# Mutating a minibinder against a MaoC-like protein

The target, a putative MaoC-like protein from Roseobacteraceae: MNLSPGRYGYHDLASGDCLVTGARVISAELIDDFARVSGDTYEIHMSDAAAQAKGFERRVAHGLLVLAVIDGLKNNAPARFDALASLGWTWRFVAPVLVGDTISARFVIREKRLTANGKRGITKITAQAMNQHGAIVQEGENGLIFDL

The starting 84-residue minibinder: MTKTEKLLKIFQVAFEAFEKFYEENKDNPEKLKGLIMVLLVAIIILYKLADKVEDEELRKKINEANDKYVNLRRKAKRRLEALQ

Modelled complex:
């Protein structure tokens, strides 16, 4: 069920609850900024010509840029997971993301458990990044830890 | 039945009573506040119960019951907000 606007602590979440994000355009400027920050200047990210030589229509966004973008969209969505921190990601790139594509994401609660000392809660979340056509371009899992 | 299975059954049966209580009292803010508190206690107990269980099928059933309690509590919280 899609979560209505609001903040959701560990005890406010059930399996199947879905956080839906807004969207963001993956602009050339955004790709350039990420190349500068990460140091990843591989040629398919930096020019249309290089990308086209490798069989892509246009410049290809860094896969990790897209993951960073959907994490930011999650943290600014109308429904918010009121978590302390991310425990990490298991993530794969399913299809290329090209300059000018629009990215949004869905995050679904799959499992909840308490930490060994019982003072915190952990959620296992499946996530999908979608483009402007509704096609899944990236997917995986995110772990979040919560105060109780 | 094991002790855990007996406790789960108690929570499953009690859920119907909590639903009825909500429907009968959803226009009363003080009754809703009490319900929200009691449901939180049940949710915490069910989490702790599920965490102790090694049987994956039983743990799944406990978590399903817990999810029902979470959904009812969220419904009561939204109703309370609408009354204020």
């Amino acid at each position: 069920m899609n979560l209505s606007p609001g903040r959701y602590g560990y005890h406010d979440l059930a399996s199947g609850d879905c956080l839906v994000t807004g969207a963001r355009v993956i602009s050339a400027e955004l790709i350039d900024d990420f190349a500068r920050v990460s140091g990843d200047t591989y040629e398919i990210h930096m020019s249309d010509a290089a990308a086209q030589a490798k069989g892509f229509e246009r410049r290809v966004a860094h896969g990790l840029l897209v993951l960073a973008v959907i994490d930011g969209l999650k943290n600014n969505a109308p429904a918010r997971f009121d978590a302390l921190a991310s425990l990490g990601w298991t993530w794969r790139f399913v299809a290329p993301v090209l300059v000018g594509d629009t990215i949004s994401a869905r995050f679904v609660i799959r499992e909840k458990r308490l930490t060994a000392n019982g003072k915190r809660g952990i959620t296992k979340i499946t996530a999908q990044a979608m483009n402007q056509h509704g096609a899944i371009v990236q997917e995986g899992e995110n772990g979040l830890i919560f105060d109780l | 039945m094991t002790k855990t299975e007996k406790l789960l059954k108690i929570f499953q049966v009690a859920f119907e009573a909590f639903e009825k209580f909500y429907e009968e009292n959803k226009d009363n803010p003080e009754k809703l506040k009490g319900l929200i508190m009691v449901l939180l206690v049940a949710i915490i107990i069910l989490y702790k119960l599920a965490d102790k269980v090694e049987d994956e099928e039983l743990r799944k059933k406990i978590n399903e019951a817990n999810d029902k309690y979470v959904n009812l509590r969220r419904k009561a919280k939204r109703r309370l907000e609408a009354l204020q």

The site on the target combines helical residues His11 and Asp12, strand residues Tyr8, Asp17, Lys112 and Leu114, and loop residues Met1, Leu3, Ser4, Leu13, Ala14, Ser15, Thr115 and Ala116.

All structures and binding effects here are computed, not measured. Each round mutates the best design so far, the incumbent, and is judged against it.

## Round 1: p.Arg74Met

Does p.Arg74Met make a better, worse or equivalent binder?

Prediction: A worse binder. The mutation removes a positive charge from binder helix 3. Neither the starting design nor this variant is placed reliably on the target, so contacts cannot explain the loss.

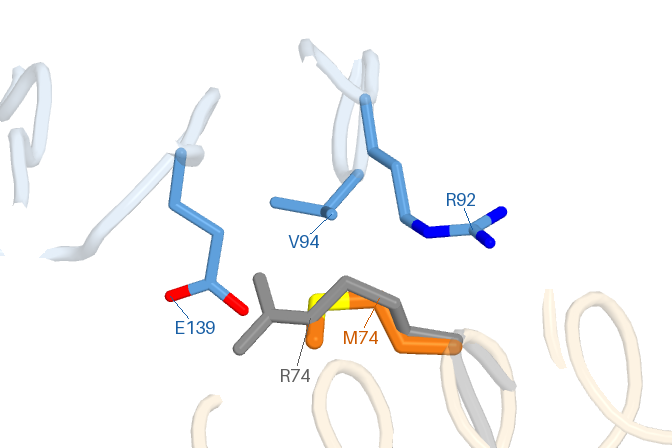
Close-up of p.Arg74Met, with the old binder laid onto the new pose, the old side chain gray, the new one orange, and target Arg92, Val94 and Glu139 blue. Here and below, any dashes link polar atoms that lie close in one sampled model; only those that persist from model to model count as bonds in the text.

## Round 2: p.Leu40Pro

Is p.Leu40Pro harmful or helpful?

Prediction: Harmful, apparently. There is still no dependable pose to interpret, although proline lacks a backbone hydrogen-bond donor and may disrupt binder helix 2.

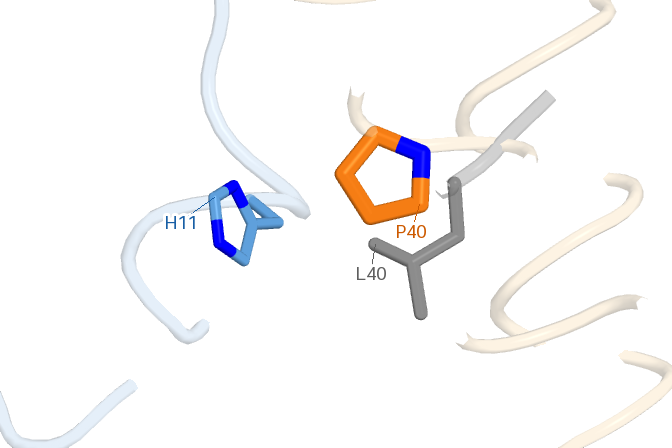
p.Leu40Pro with target His11.

## Round 3: p.Ile43Val/p.Arg74Leu

Is p.Ile43Val/p.Arg74Leu a good or bad idea for binding?

Prediction: A bad idea; binding drops. A helix 2 side chain shrinks and helix 3 loses a charge. Docking remains uncertain, and the two effects cannot be separated. The starting design stays the incumbent.

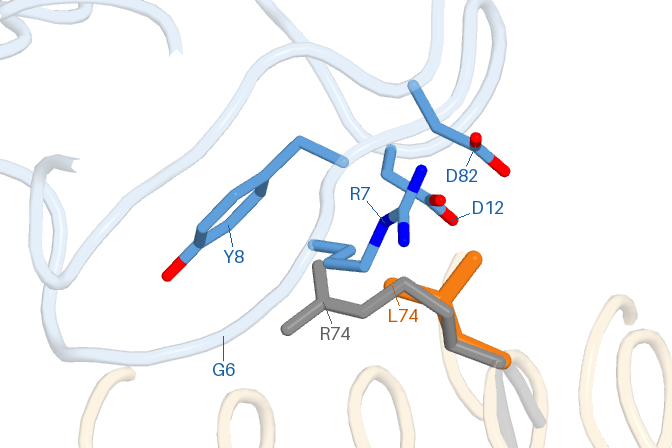
p.Arg74Leu with target Gly6, Arg7, Tyr8, Asp12 and Asp82, the old binder laid onto the new pose.

## Round 4: p.Asn71Ile

Is p.Asn71Ile likely to strengthen binding?

Prediction: Yes, likely. The binder now takes a well-defined pose, with Ile71 of helix 3 against target Ala14. A hydrophobic side chain probably suits alanine's methyl group better than a polar amide does. This variant becomes the incumbent.

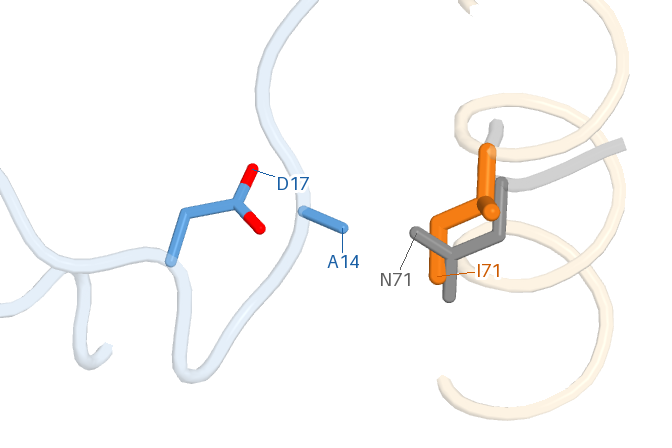
p.Asn71Ile with target Ala14 and Asp17.

## Round 5: p.Val70Asp

Is the effect of p.Val70Asp on affinity enhancing, neutral or detrimental?

Prediction: Strongly detrimental. Binder Val70, in helix 3, nestles against target Asp12, Leu13 and Ala14. With aspartate, the binder has no reliable placement, plausibly because burying a negative charge beside Asp12 is costly.

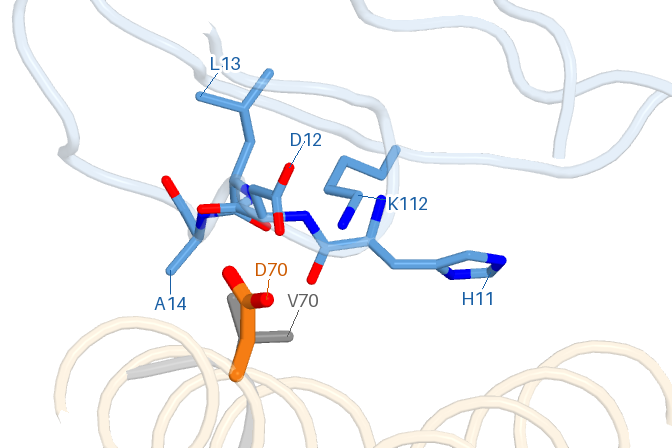
p.Val70Asp laid onto the earlier pose, with target His11, Asp12, Leu13, Ala14 and Lys112.

## Round 6: p.Leu40Thr

Is binding preserved in the p.Leu40Thr variant?

Prediction: No, it is reduced. Binder Leu40 rests against target His11, a contact the shorter, more polar threonine does not sustain. Binder Tyr47 also loses its packing and hydrogen bond with target Lys112. A new contact between binder Asp51 and target Leu114 apparently fails to compensate.

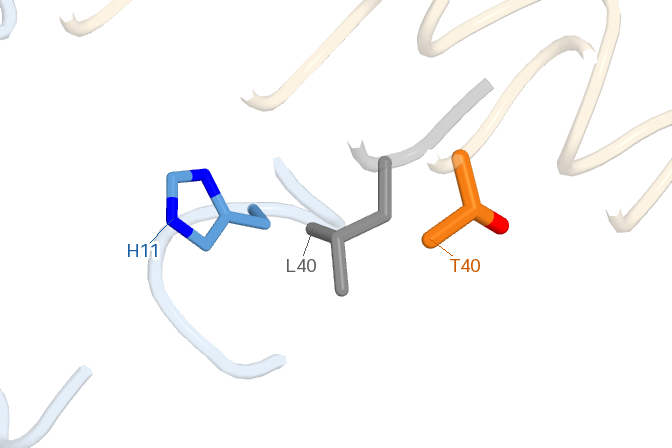
p.Leu40Thr with target His11.

## Round 7: p.Leu35Phe/p.Arg79Lys

Does p.Leu35Phe/p.Arg79Lys make a better, worse or equivalent binder?

Prediction: Roughly equivalent. Neither position, in helices 2 and 3 respectively, engages the target consistently before or after. Binder Arg78 gains packing against target Ser4 without evident benefit, and the incumbent stands.

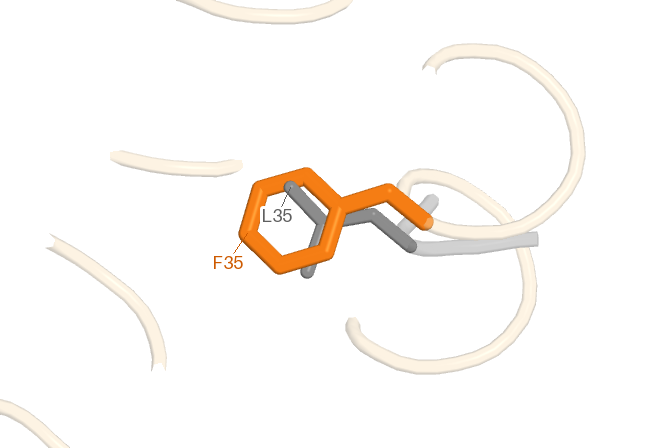
p.Leu35Phe, with no target residue near enough to draw.

## Round 8: p.Leu40Gly

Is p.Leu40Gly harmful or helpful?

Prediction: Harmful, apparently. Glycine removes the side chain that meets target His11, and the pose becomes uncertain. Like proline and threonine, it also favors helices less than leucine does, so a less stable helix 2 could contribute to all three losses.

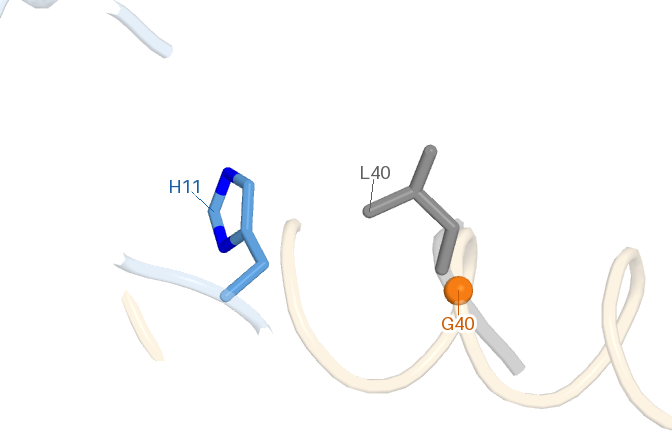
p.Leu40Gly with target His11.

## Round 9: p.Tyr47Ala

Is p.Tyr47Ala a good or bad idea for binding?

Prediction: A good idea; affinity rises sharply. Tyr47, in binder helix 2, lies against target Tyr10, His11, Lys112 and Leu114 and hydrogen-bonds to Lys112, whereas alanine only grazes His11 and Leu114.

Other contacts shift: binder Ile43 meets target His11, binder Asp51 meets target Leu114, and binder Asn66 hydrogen-bonds to target Lys112. Binder Leu40 and Arg74 lose their packing against target His11 and Tyr8, respectively. Despite its contacts, the bulky ring may obstruct a better overall fit. The mutation is kept.

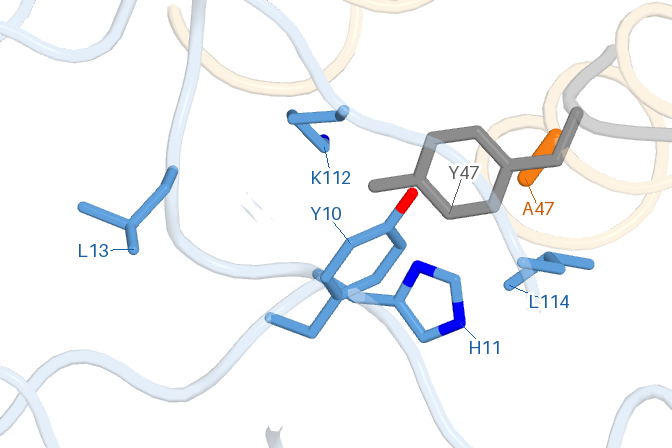
p.Tyr47Ala with target Tyr10, His11, Leu13, Lys112 and Leu114.

## Round 10: p.Val70Phe

Is p.Val70Phe likely to strengthen binding?

Prediction: No, it probably weakens it greatly. Valine's fit against target Asp12, Leu13 and Ala14 gives way to an unresolved pose. Phenylalanine is also hydrophobic, so its bulk is the likely problem.

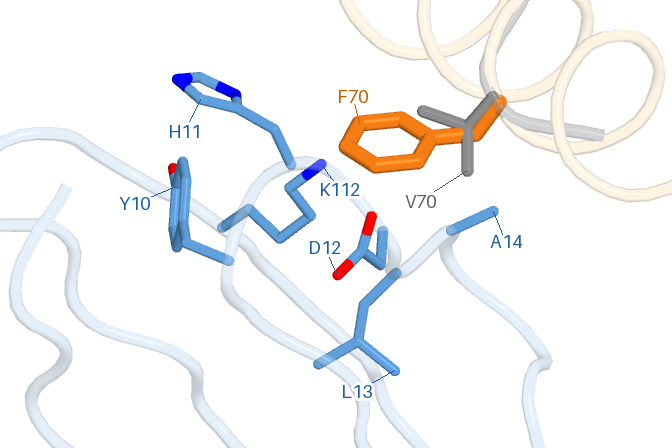
p.Val70Phe laid onto the earlier pose, with target Tyr10 through Ala14 and Lys112.

## Round 11: p.Arg73His

Is the effect of p.Arg73His on affinity enhancing, neutral or detrimental?

Prediction: Detrimental. Arg73, in binder helix 3, forms a salt bridge with target Asp12. Histidine, shorter and mostly uncharged, only brushes that residue, suggesting that reach and positive charge matter here.

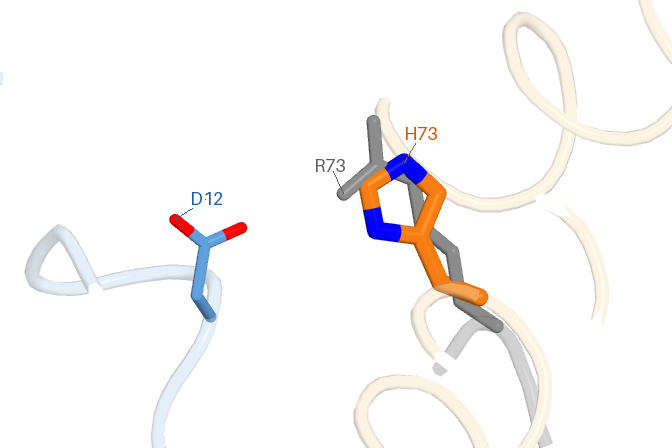
p.Arg73His with target Asp12.

## Round 12: p.Asp67Glu

Is binding preserved in the p.Asp67Glu variant?

Prediction: No, it is greatly reduced. Asp67, in binder helix 3, sits against target Ala14 and Ser15 and hydrogen-bonds to the serine's backbone and side chain. Glutamate keeps all of this except the Ser15 packing. However, binder Asn66 loses its bond to target Lys112, and binder Ile71 leaves target Ala14. The extra methylene may push the helix out of position.

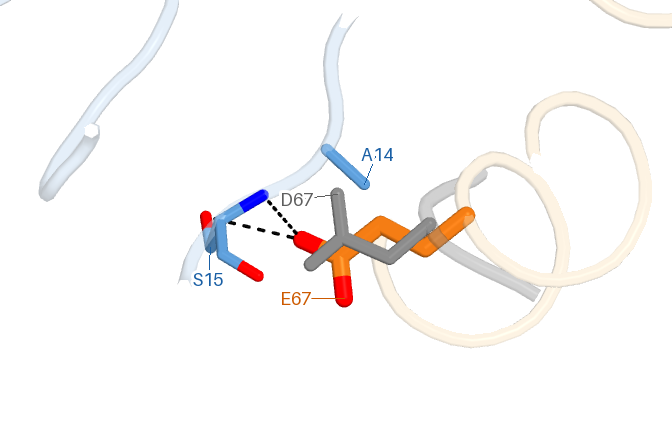
p.Asp67Glu with target Ala14 and Ser15.

## Round 13: p.Asn63Gln/p.Arg78Gln

Does p.Asn63Gln/p.Arg78Gln make a better, worse or equivalent binder?

Prediction: A better binder. In helix 3, binder Asn63 skims target Lys112, while Gln63 skims both Lys112 and Ser15. Binder position 78 hydrogen-bonds to target Ser4 before and after. These similar contacts do not explain the gain, and neither mutation can be credited alone. Both carry forward.

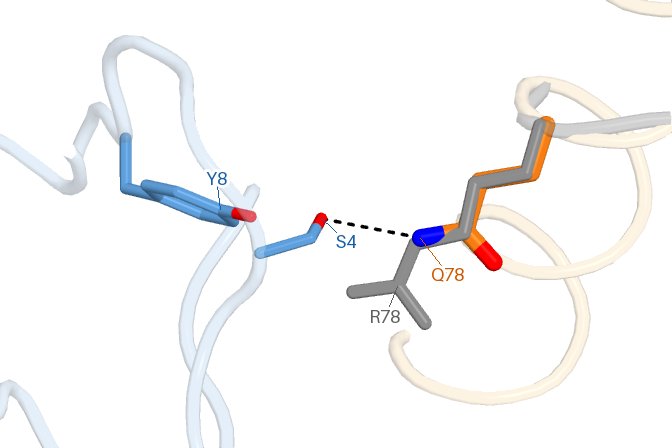
p.Arg78Gln with target Ser4 and Tyr8.

## Round 14: p.Asp51Asn

Is p.Asp51Asn harmful or helpful?

Prediction: Helpful, apparently. This helix 2 position stays against target Leu114 and adds a hydrogen bond to the backbone of target Thr115, while binder Ala47 settles onto Leu114. The neutral amide can donate hydrogen bonds and probably suits a hydrophobic neighbor better than a carboxylate does. The variant becomes the incumbent.

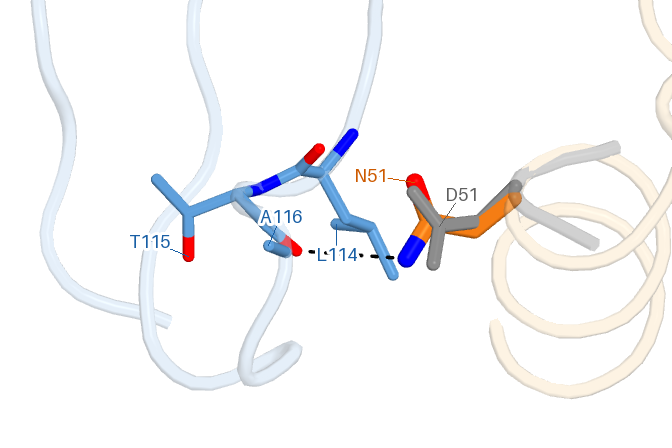
p.Asp51Asn with target Leu114, Thr115 and Ala116.

## Round 15: p.Val70Arg

Is p.Val70Arg a good or bad idea for binding?

Prediction: A bad idea; binding drops steeply. Arginine trades valine's packing for target Tyr10, His11 and Lys112, hydrogen-bonding to His11 and the backbones of Tyr10 and Leu13. It also brings positive charge close to Lys112, which gains a salt bridge with binder Asp67 but loses its bond to binder Asn66. Crowding and repulsion probably outweigh the added bonds.

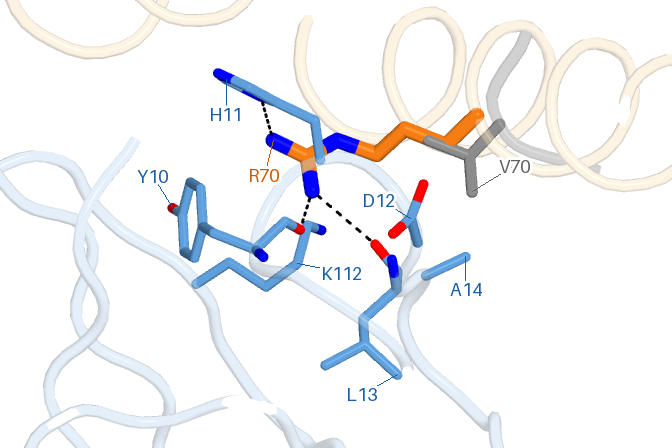
p.Val70Arg with target Tyr10 through Ala14 and Lys112.

## Round 16: p.Val70Met

Is p.Val70Met likely to strengthen binding?

Prediction: No, it probably weakens it severely. Methionine retains contact with target Leu13 and Ala14, loses Asp12, and reaches His11 and Lys112. Even a flexible, uncharged side chain seems too long for the space valine fills.

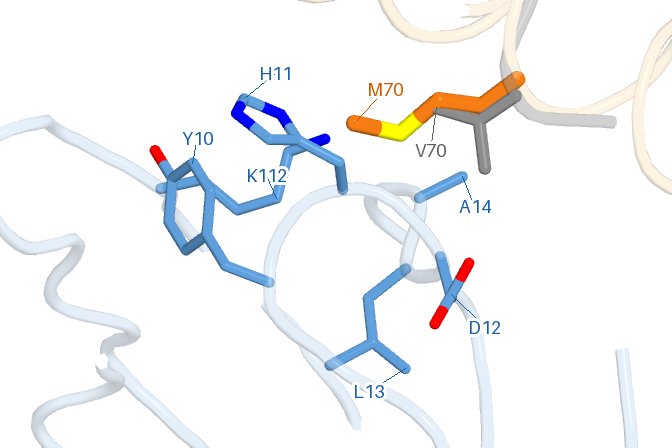
p.Val70Met with target Tyr10 through Ala14 and Lys112.

## Round 17: p.Lys48Arg

Is the effect of p.Lys48Arg on affinity enhancing, neutral or detrimental?

Prediction: Essentially neutral. At this helix 2 position, both side chains are positive and make only glancing contact with target Leu114. The mutation is not kept.

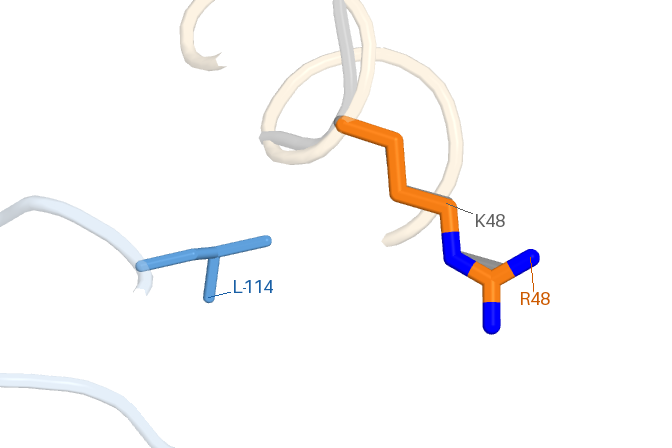
p.Lys48Arg with target Leu114.

## The resulting design

The best design overall carries p.Tyr47Ala/p.Asp51Asn/p.Asn63Gln/p.Asn71Ile/p.Arg78Gln. It has a confidently modelled interface and is predicted to bind far better than the starting design.

Its sequence: MTKTEKLLKIFQVAFEAFEKFYEENKDNPEKLKGLIMVLLVAIIILAKLANKVEDEELRKKIQEANDKYVILRRKAKQRLEALQ

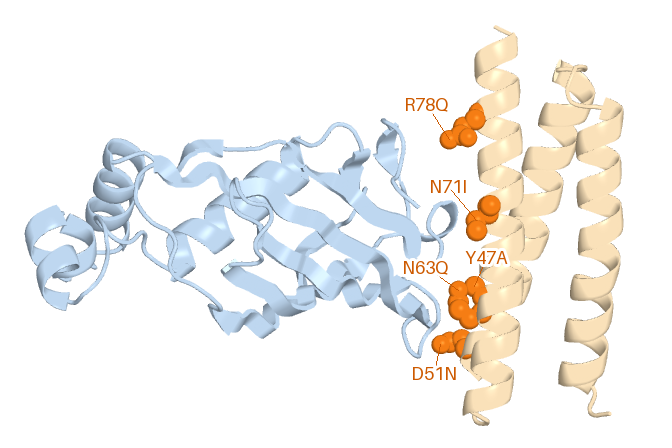
The final complex, with the target pale blue, the binder pale orange, and side chains that differ from the start as orange spheres.

## What does this target want from a binder?

On binder helix 3, the predictions favor compact, nonpolar Val70 against target Asp12, Leu13 and Ala14, hydrophobic Ile71 against Ala14, and short Asp67 hydrogen-bonding to target Ser15. Long, positive side chains complement the target's acids: binder Arg73 and Lys77 pair with Asp12, while binder Arg74 pairs with Asp17 and bonds to the Asp12 backbone. Binder amides Asn66 and Gln78 hydrogen-bond to target Lys112 and Ser4, respectively.

On binder helix 2, they favor small Ala47 and neutral Asn51 against target Leu114, with the amide reaching the Thr115 backbone. Hydrophobic binder residues Ile43 and Ile44 cover target His11.

The predictions argue against charge or extra bulk at binder position 70, a longer acid at 67, tyrosine at 47 and histidine at 73. They also disfavor proline, threonine or glycine at 40 and methionine at 74, though these are tested only in earlier designs. Here, a side chain that lets its neighbors fit appears to count for more than one that makes extra contacts of its own.